The surface that this nanobody covers is made of two strands, a helix and the loop just beyond it, on ubiquitin from Halobacillus salinus. It mixes hydrophobic side chains with polar and charged ones.

The target sequence, which may be one domain of the protein, is: MYIQVTVDLKHYNQDEIDLRLSDHTTISRLIDLAFQVQEVANKPRDGGWVKIANKRIVCNGSDTLESGGVTSGDRIEIL

The starting nanobody is: QVQLQESGGGLVQPGGSLRLSCAASGTIFSILPLGWYRQAPGKERELVASILFNGKTKYAESVEGRFTISRDNVKNTLYLQMNSLKPEDTAMYYCRDFIDDSWGQGTQVTVSS

A model of the two together, with the target as the first chain:
Amino acid sequence: MYIQVTVDLKHYNQDEIDLRLSDHTTISRLIDLAFQVQEVANKPRDGGWVKIANKRIVCNGSDTLESGGVTSGDRIEIL
Amino acid sequence: QVQLQESGGGLVQPGGSLRLSCAASGTIFSILPLGWYRQAPGKERELVASILFNGKTKYAESVEGRFTISRDNVKNTLYLQMNSLKPEDTAMYYCRDFIDDSWGQGTQVTVSS
Repeated sequence: MYIQVTVDLKHYNQDEIDLRLSDHTTISRLIDLAFQVQEVANKPRDGGWVKIANKRIVCNGSDTLESGGVTSGDRIEIL
Repeated sequence: QVQLQESGGGLVQPGGSLRLSCAASGTIFSILPLGWYRQAPGKERELVASILFNGKTKYAESVEGRFTISRDNVKNTLYLQMNSLKPEDTAMYYCRDFIDDSWGQGTQVTVSS
């Protein structure tokens, strides 16, 4: 299923972006995509973690958006 | 796997204009984050412009105000309108689909004095 998310890049000093992705996309792939679009250096801290800010959940890079409980409209803060 | 094909490159004088096209097939085009990159001889490939599914754009500082990225979701085509071209814009230009990490084969733009 395709979902729309906002990716918050404040810890990497870049503007947030909106993406529409399959919920089978991994958190690691989401981070890589956001970093490439916004030209962030290629290494997330500690192998890639995100906070789903509106749900106060932290997900590992190996989770999918679906397995991490991400739904359309969620805000994903890359840590 | 998406397939991408660039066209529209050529030889142009400084101050001239070109419009590049990138035809896409094999995917849901309307949701793709897409970009144009360029690579001059001896340099690394650099992002020139990107466009998201919602129409938001980003430009390299060196081209802002001169280049315009756009997309036509009916024709599954990405465009780059290049105005006020300078010799430093000379490069091979590539379109990219960020989702599948797919690249076209490139189209040469040469701005000659």

Residues are numbered sequentially along each chain, without an antibody numbering scheme. All structures and binding effects here are computed, not measured.

At the start, the binder's CDR1 and CDR2 loops cover the target's strands. Ile28 and Ile31 of CDR1 lie against target Tyr2, with Ile31 also reaching Arg20. In CDR2, Leu52 meets target Ile17, and Phe53 spans Gln4, Asp18, Leu19 and Arg20. CDR3 faces the helix: Arg96 hydrogen-bonds to target Gln36, Phe98 rests on Leu33, Gln36 and Val37, and the backbones of Phe98 and Ile99 hydrogen-bond to Arg29. The binder's framework residue Leu47 touches target Glu39. Each new design adds a mutation to the best design so far and is compared with it.

What does Ile99→Asn do in the binder's CDR3? It is expected to help, and it is carried forward. Both residues hydrogen-bond to target Arg29 through their backbone, so the contacts do not explain the gain. A small, neutral amide may simply suit this spot better than a hydrophobic side chain with nothing to pack against.

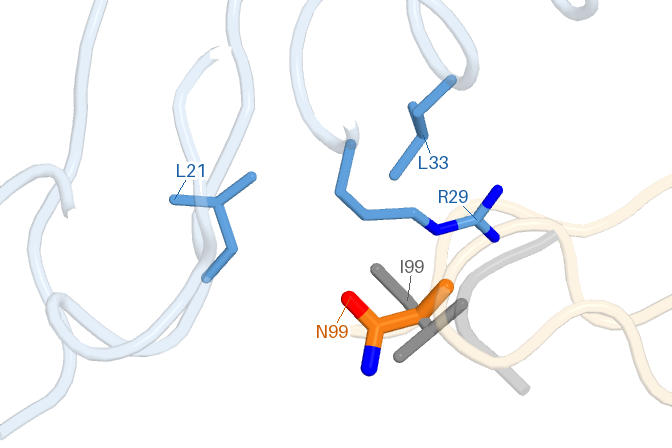
Ile99→Asn is shown with the old side chain in gray, the new one in orange, and target Leu21, Arg29 and Leu33 in blue. Only one of the repeated predictions is pictured each time, with dashes for its possible hydrogen bonds; the description keeps to bonds found in a majority of the models.

How does Asn99→Glu fare at the same position? It ranks far lower, so Asn99 stays. Asparagine makes the backbone hydrogen bond to target Arg29, whereas the glutamate design cannot be placed reliably on the target. An acid near an arginine looks attractive, but the longer, charged side chain may be unable to pair well enough to repay the water it sheds.

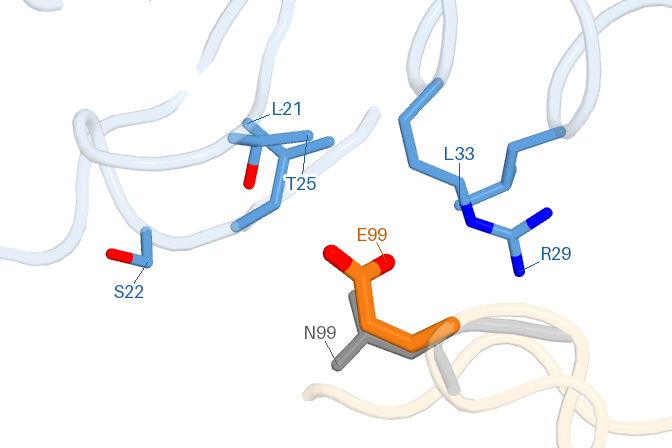
Asn99→Glu is laid onto the earlier design's pose, near target Leu21, Ser22, Thr25, Arg29 and Leu33.

What happens with Phe53→Tyr in CDR2? The calculation strongly disfavors it. Phenylalanine lies across target Gln4, Asp18, Leu19 and Arg20, and with tyrosine the binding arrangement becomes uncertain. The only addition is a hydroxyl, which suggests that the tip of the ring has little room, or no suitable partner, for a polar group.

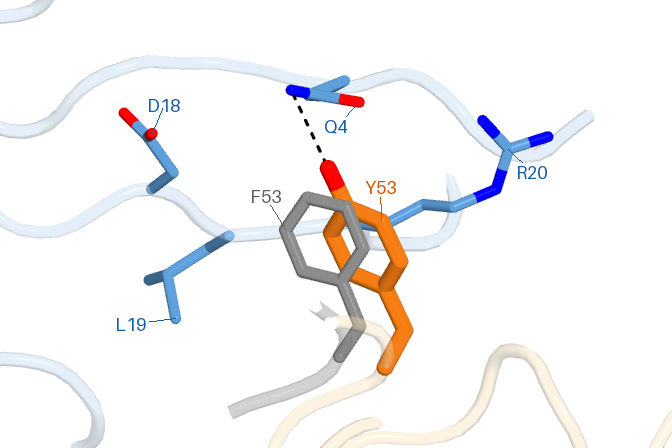
Phe53→Tyr is shown with target Gln4, Asp18, Leu19 and Arg20.

What about Asn54→Ser, next door in CDR2? This design is expected to be a much weaker binder. Asn54 only grazes target Asp18, yet serine leaves the model without a dependable complex. So slight a contact does not explain the loss. Asparagine often supports tight turns, and it may help shape the loop that presents Phe53.

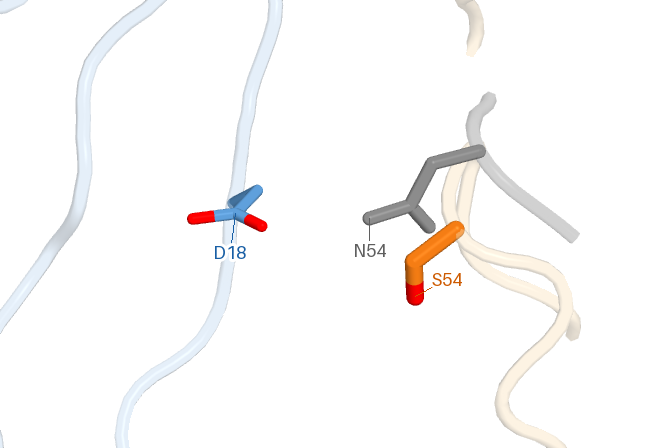
Asn54→Ser is shown beside target Asp18.

How does Arg96→Thr play out in CDR3? It is computed to be highly unfavorable. Arginine hydrogen-bonds to Gln36 on the target's helix, and the threonine design has no clear placement. Threonine can also donate a hydrogen bond, but it is probably too short to bridge the same distance.

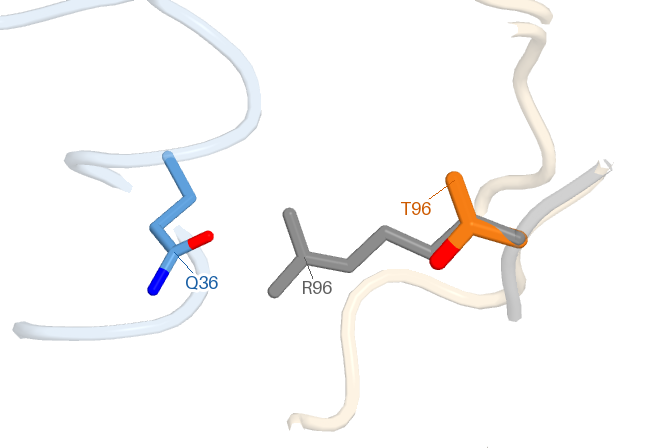
Arg96→Thr is laid onto the earlier design's pose, with target Gln36.

What is the effect of Phe53→Ile? It is expected to hurt badly. The ring's contacts with target Gln4, Asp18, Leu19 and Arg20 give way to an uncertain complex. Isoleucine is still hydrophobic, but it branches close to the backbone and lacks a flat face, so it probably cannot cover the strands in the same way.

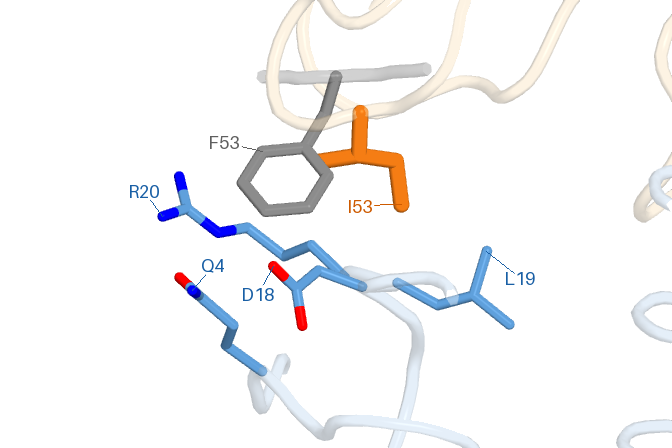
Phe53→Ile is laid onto the earlier design's pose, over target Gln4, Asp18, Leu19 and Arg20.

And Phe53→Thr? This design ranks far below the best design so far, and its position on the target is unresolved. A small polar residue might seem a natural neighbor for target Gln4, Asp18 and Arg20. These residues also offer carbon atoms to lie against, however, and threonine likely covers much less of them than the ring does.

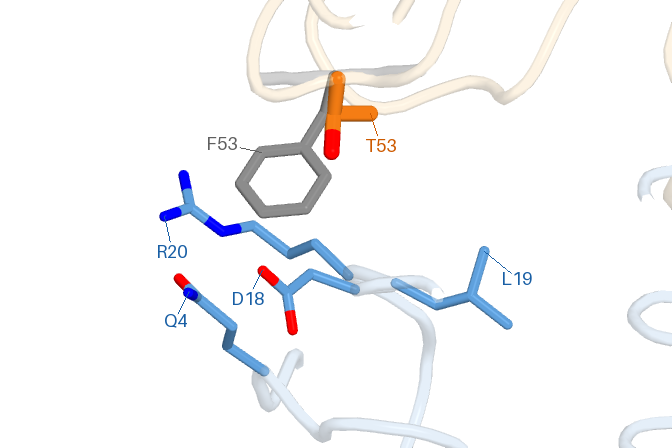
Phe53→Thr is overlaid on the earlier design's pose, beside target Gln4, Asp18, Leu19 and Arg20.

What follows from Leu52→Gln in CDR2? The mutation is strongly disfavored by the calculation, and Leu52 remains. Leucine rests against target Ile17, while the glutamine design yields no trustworthy complex. The likely cost is setting a polar amide against a hydrocarbon side chain that cannot hydrogen-bond to it.

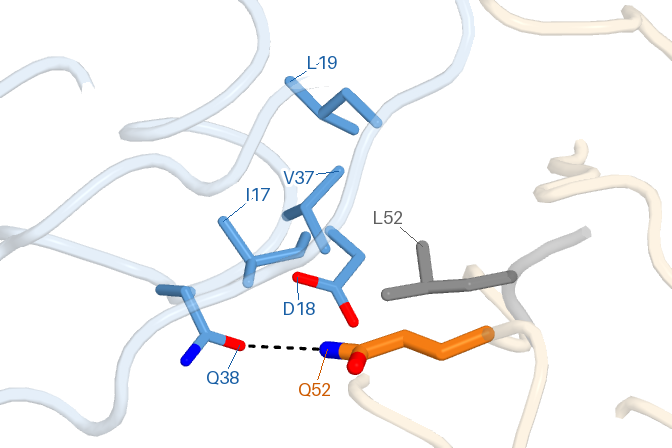
Leu52→Gln is shown with target Ile17, Asp18, Leu19, Val37 and Gln38.

How does Pro33→Val turn out in the binder's CDR1? It is expected to give a much stronger binder, and it joins Asn99 in the best design so far. The binder's proline touches the target's Leu33, whereas valine meets Val37, a turn further along the helix. Its compact, branched shape may fit this hydrophobic surface better. Replacing proline also frees the backbone and restores an amide hydrogen, which could contribute.

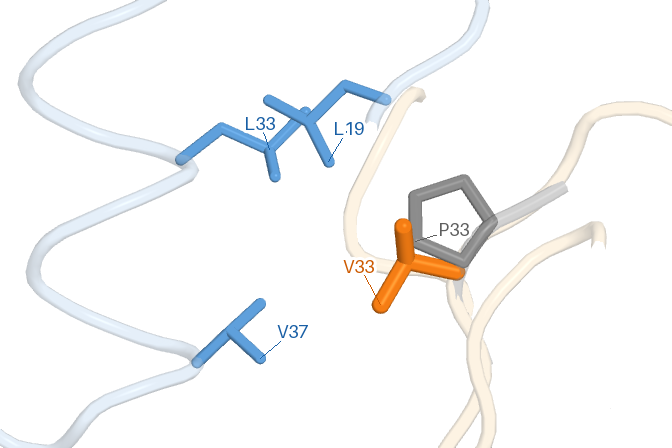
Pro33→Val is shown with target Leu19, Leu33 and Val37.

What does Lys58→Ala do at the end of CDR2? It is expected to hurt greatly, so the lysine is kept. In the best design so far, Lys58 forms a salt bridge with target Glu39, while alanine makes no consistent contact with the target. A methyl group has neither the reach nor the charge to engage this loop, which plausibly accounts for the drop.

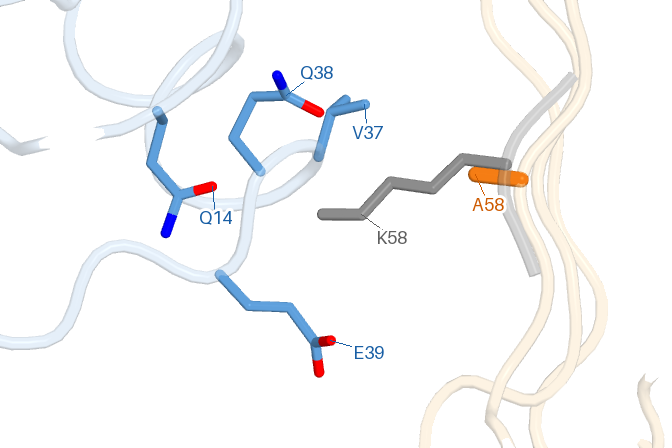
Lys58→Ala is shown with target Gln14, Val37, Gln38 and Glu39.

What is the result of Phe98→Ile in CDR3? The design ranks far lower. Phe98 lies against target Gln36 and Val37 and hydrogen-bonds through its backbone to Arg29, but with isoleucine the model cannot settle on an arrangement. Isoleucine could in principle make the same backbone bond, so the missing ring is the more likely cause.

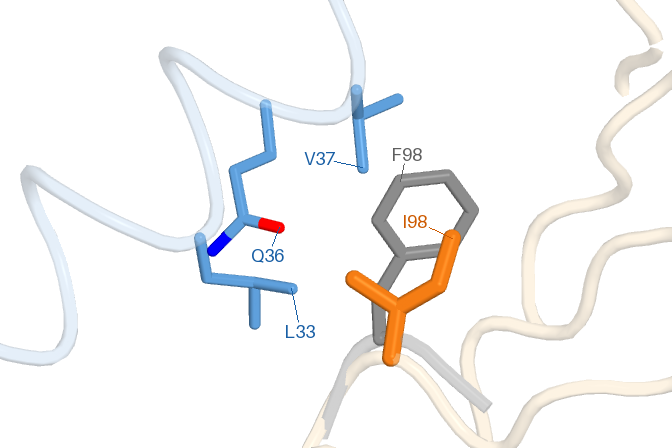
Phe98→Ile is shown with target Leu33, Gln36 and Val37.

Where does the binder mutation Val33→Leu lead? It is computed to be very unfavorable, and Val33 stays. Valine sits against target Val37, and the leucine design has no reliable placement. Leucine is just as nonpolar but extends further and branches later. Together with the proline result, this suggests a tight space that selects for valine's particular shape.

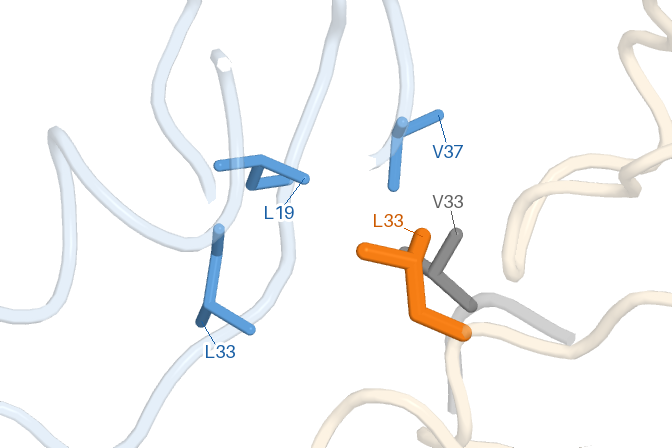
Val33→Leu is shown with target Leu19, Leu33 and Val37.

How does the calculation treat Phe53→Leu? It disfavors the mutation heavily. The ring's contacts with target Gln4, Asp18, Leu19 and Arg20 are again replaced by an ill-defined complex. Leucine lacks the early branch of isoleucine and threonine, so branching alone cannot explain those losses. The broad, flat ring itself seems to matter.

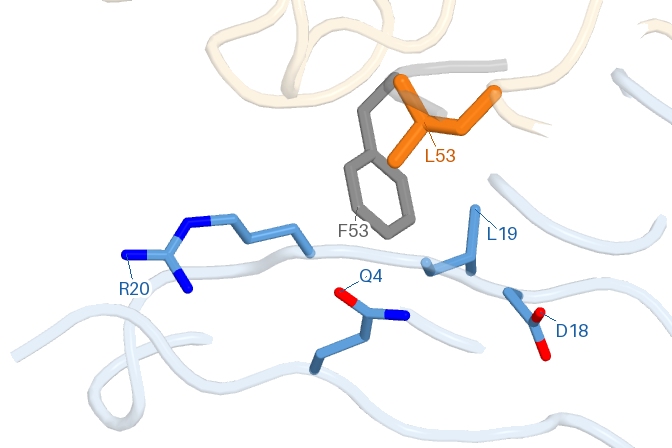
Phe53→Leu is shown over target Gln4, Asp18, Leu19 and Arg20.

What comes of Leu52→Phe? The design ranks higher and becomes the best design so far, keeping Val33 and Asn99. Leucine touches only target Ile17, while phenylalanine also reaches Leu19 and Val37, bridging the strand and the helix. Fuller coverage of this hydrophobic patch is a plausible reason, and it fits the poor result with glutamine.

Other contacts shift too and may share in the gain. Binder Lys58 trades its salt bridge with Glu39 for a hydrogen bond to target Gln38, Phe98 picks up target Leu33, and Asn99 gains a hydrogen bond to the backbone of target Arg20.

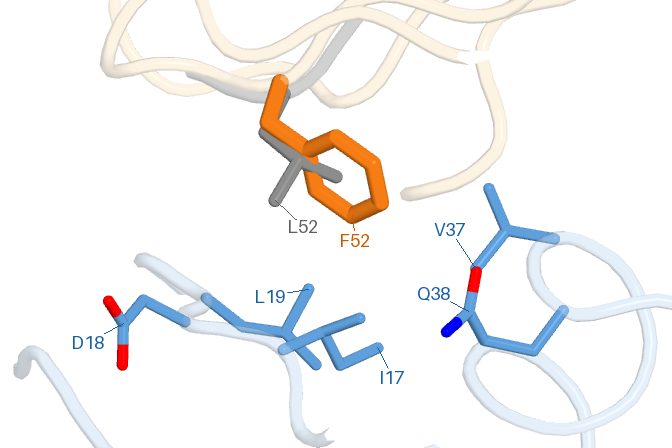
Leu52→Phe is shown with target Ile17, Asp18, Leu19, Val37 and Gln38.

What does Asp101→Asn bring to CDR3? It ranks about the same and is not carried forward. Aspartate only brushes target Arg29 and Gln36, while asparagine rests against Arg29. Removing a negative charge near an arginine might look costly, but the aspartate forms no salt bridge with it, so there is probably little to lose.

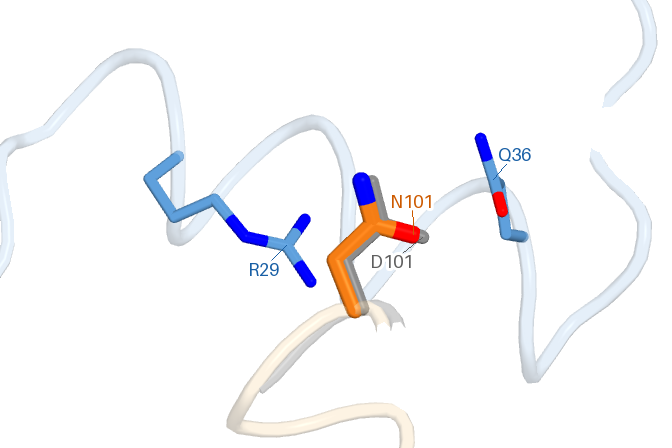
Asp101→Asn is shown with target Arg29 and Gln36.

How does Phe98→Leu compare? A much weaker binder is expected. Phe98 now covers target Leu33, Gln36 and Val37 while keeping its backbone bond to Arg29, and the leucine design cannot be positioned with any certainty. As with isoleucine, a smaller aliphatic group seems a poor substitute for a ring spread across the helix.

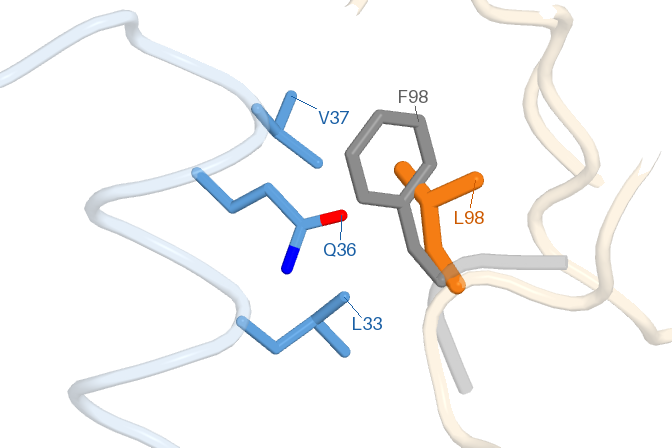
Phe98→Leu is shown with target Leu33, Gln36 and Val37.

What happens with Ile31→Phe in CDR1? It is computed to be strongly unfavorable, and Ile31 is retained. Both side chains lie against target Tyr2 and Arg20, but binder Phe52 loses its contact with target Leu19. The ring gains no new partner and may nudge the binder out of its fit, although that link is only an inference.

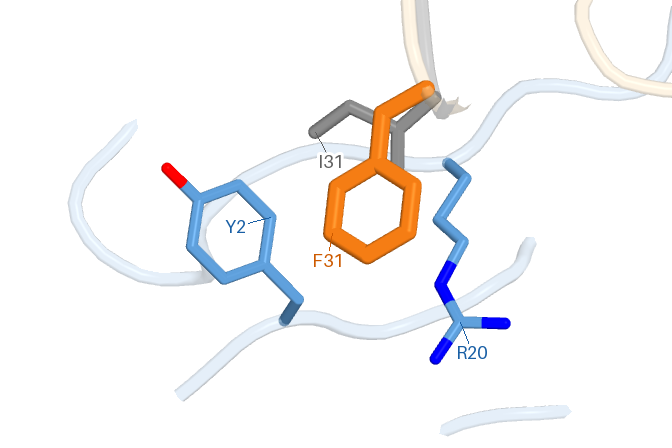
Ile31→Phe is shown with target Tyr2 and Arg20.

And what of Phe53→Lys? It is expected to hurt severely. Where phenylalanine spans target Gln4, Asp18, Leu19 and Arg20, lysine gives no dependable binding arrangement. Its charge could pair with Asp18 but would also sit near Arg20, and its thin, flexible chain probably cannot replace the ring's surface.

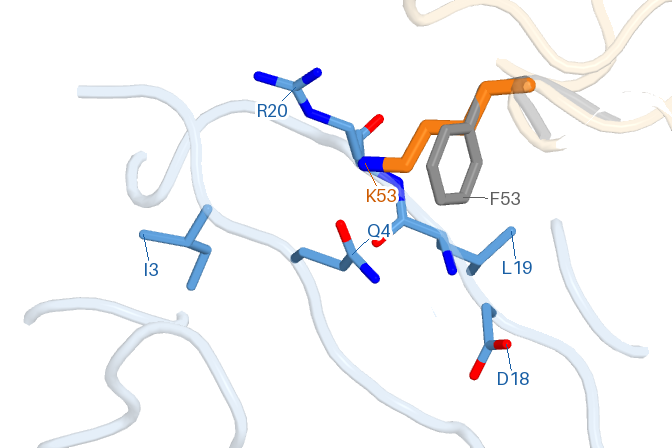
Phe53→Lys is laid onto the earlier design's pose, with target Ile3, Gln4, Asp18, Leu19 and Arg20.

What is the outcome of Ile31→Met? The design ranks far lower, so isoleucine stays. Methionine touches the same target residues, Tyr2 and Arg20, so the contacts do not account for the drop. Both methionine and phenylalanine are longer than isoleucine and lack its branch next to the backbone, which hints that this compact shape matters to the fit or to the loop.

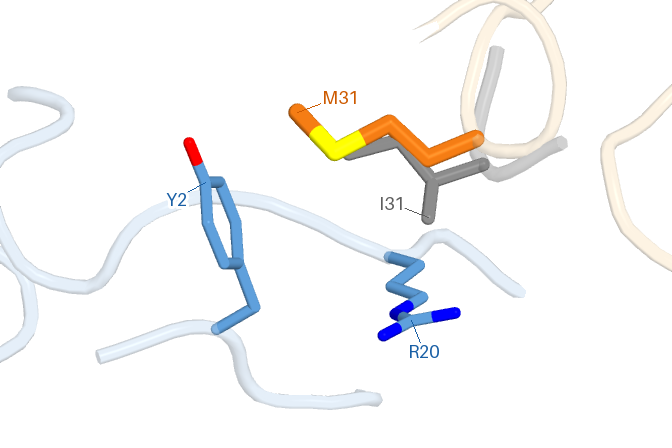
Ile31→Met is shown with target Tyr2 and Arg20.

The best design overall carries Pro33→Val + Leu52→Phe + Ile99→Asn. It is expected to be a much stronger binder than the starting nanobody, and its interface is predicted with confidence.

Its sequence is: QVQLQESGGGLVQPGGSLRLSCAASGTIFSILVLGWYRQAPGKERELVASIFFNGKTKYAESVEGRFTISRDNVKNTLYLQMNSLKPEDTAMYYCRDFNDDSWGQGTQVTVSS

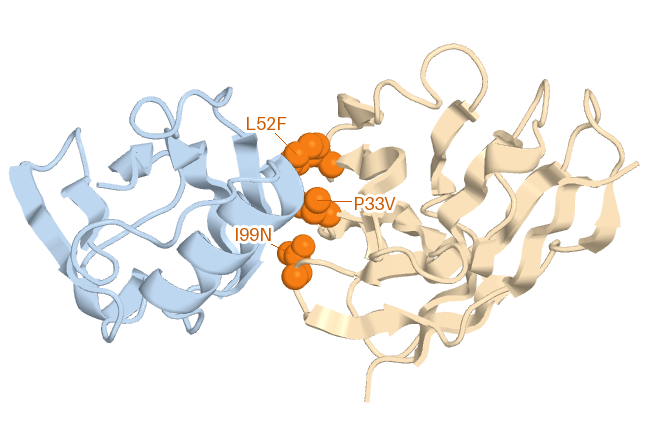
The whole final complex is shown with the target in pale blue, the binder in pale orange, and the side chains that differ from the start as orange spheres.

Against this target, the predictions favor closely fitted hydrophobic side chains over the strands and the neighboring helix. Binder Phe52 joins target Ile17, Leu19 and Val37, Phe53 covers Gln4 and Asp18 through Arg20, and Phe98 lies across Leu33, Gln36 and Val37. Phenylalanine ranks highest among the residues tried at each of these positions. Compact, branched residues are favored in CDR1, with Val33 against target Val37 and Ile31 against Tyr2 and Arg20. Ile28 and Leu47 also touch the target but were never varied.

Around this core, the predictions favor long polar side chains at binder Arg96, which reaches target Gln36, and Lys58, which reaches Gln38 or Glu39. They favor asparagine at position 99, near the backbone of target Arg20, and at position 54 despite its slight contact. Position 101 accepts aspartate or asparagine about equally.

The changes to avoid, on these predictions, are aliphatic replacements for the rings at 53 and 98, polar or charged groups at 53 (even tyrosine's hydroxyl), glutamine at 52, longer side chains at 31 and 33, shorter ones at 54, 58 and 96, and glutamate at 99.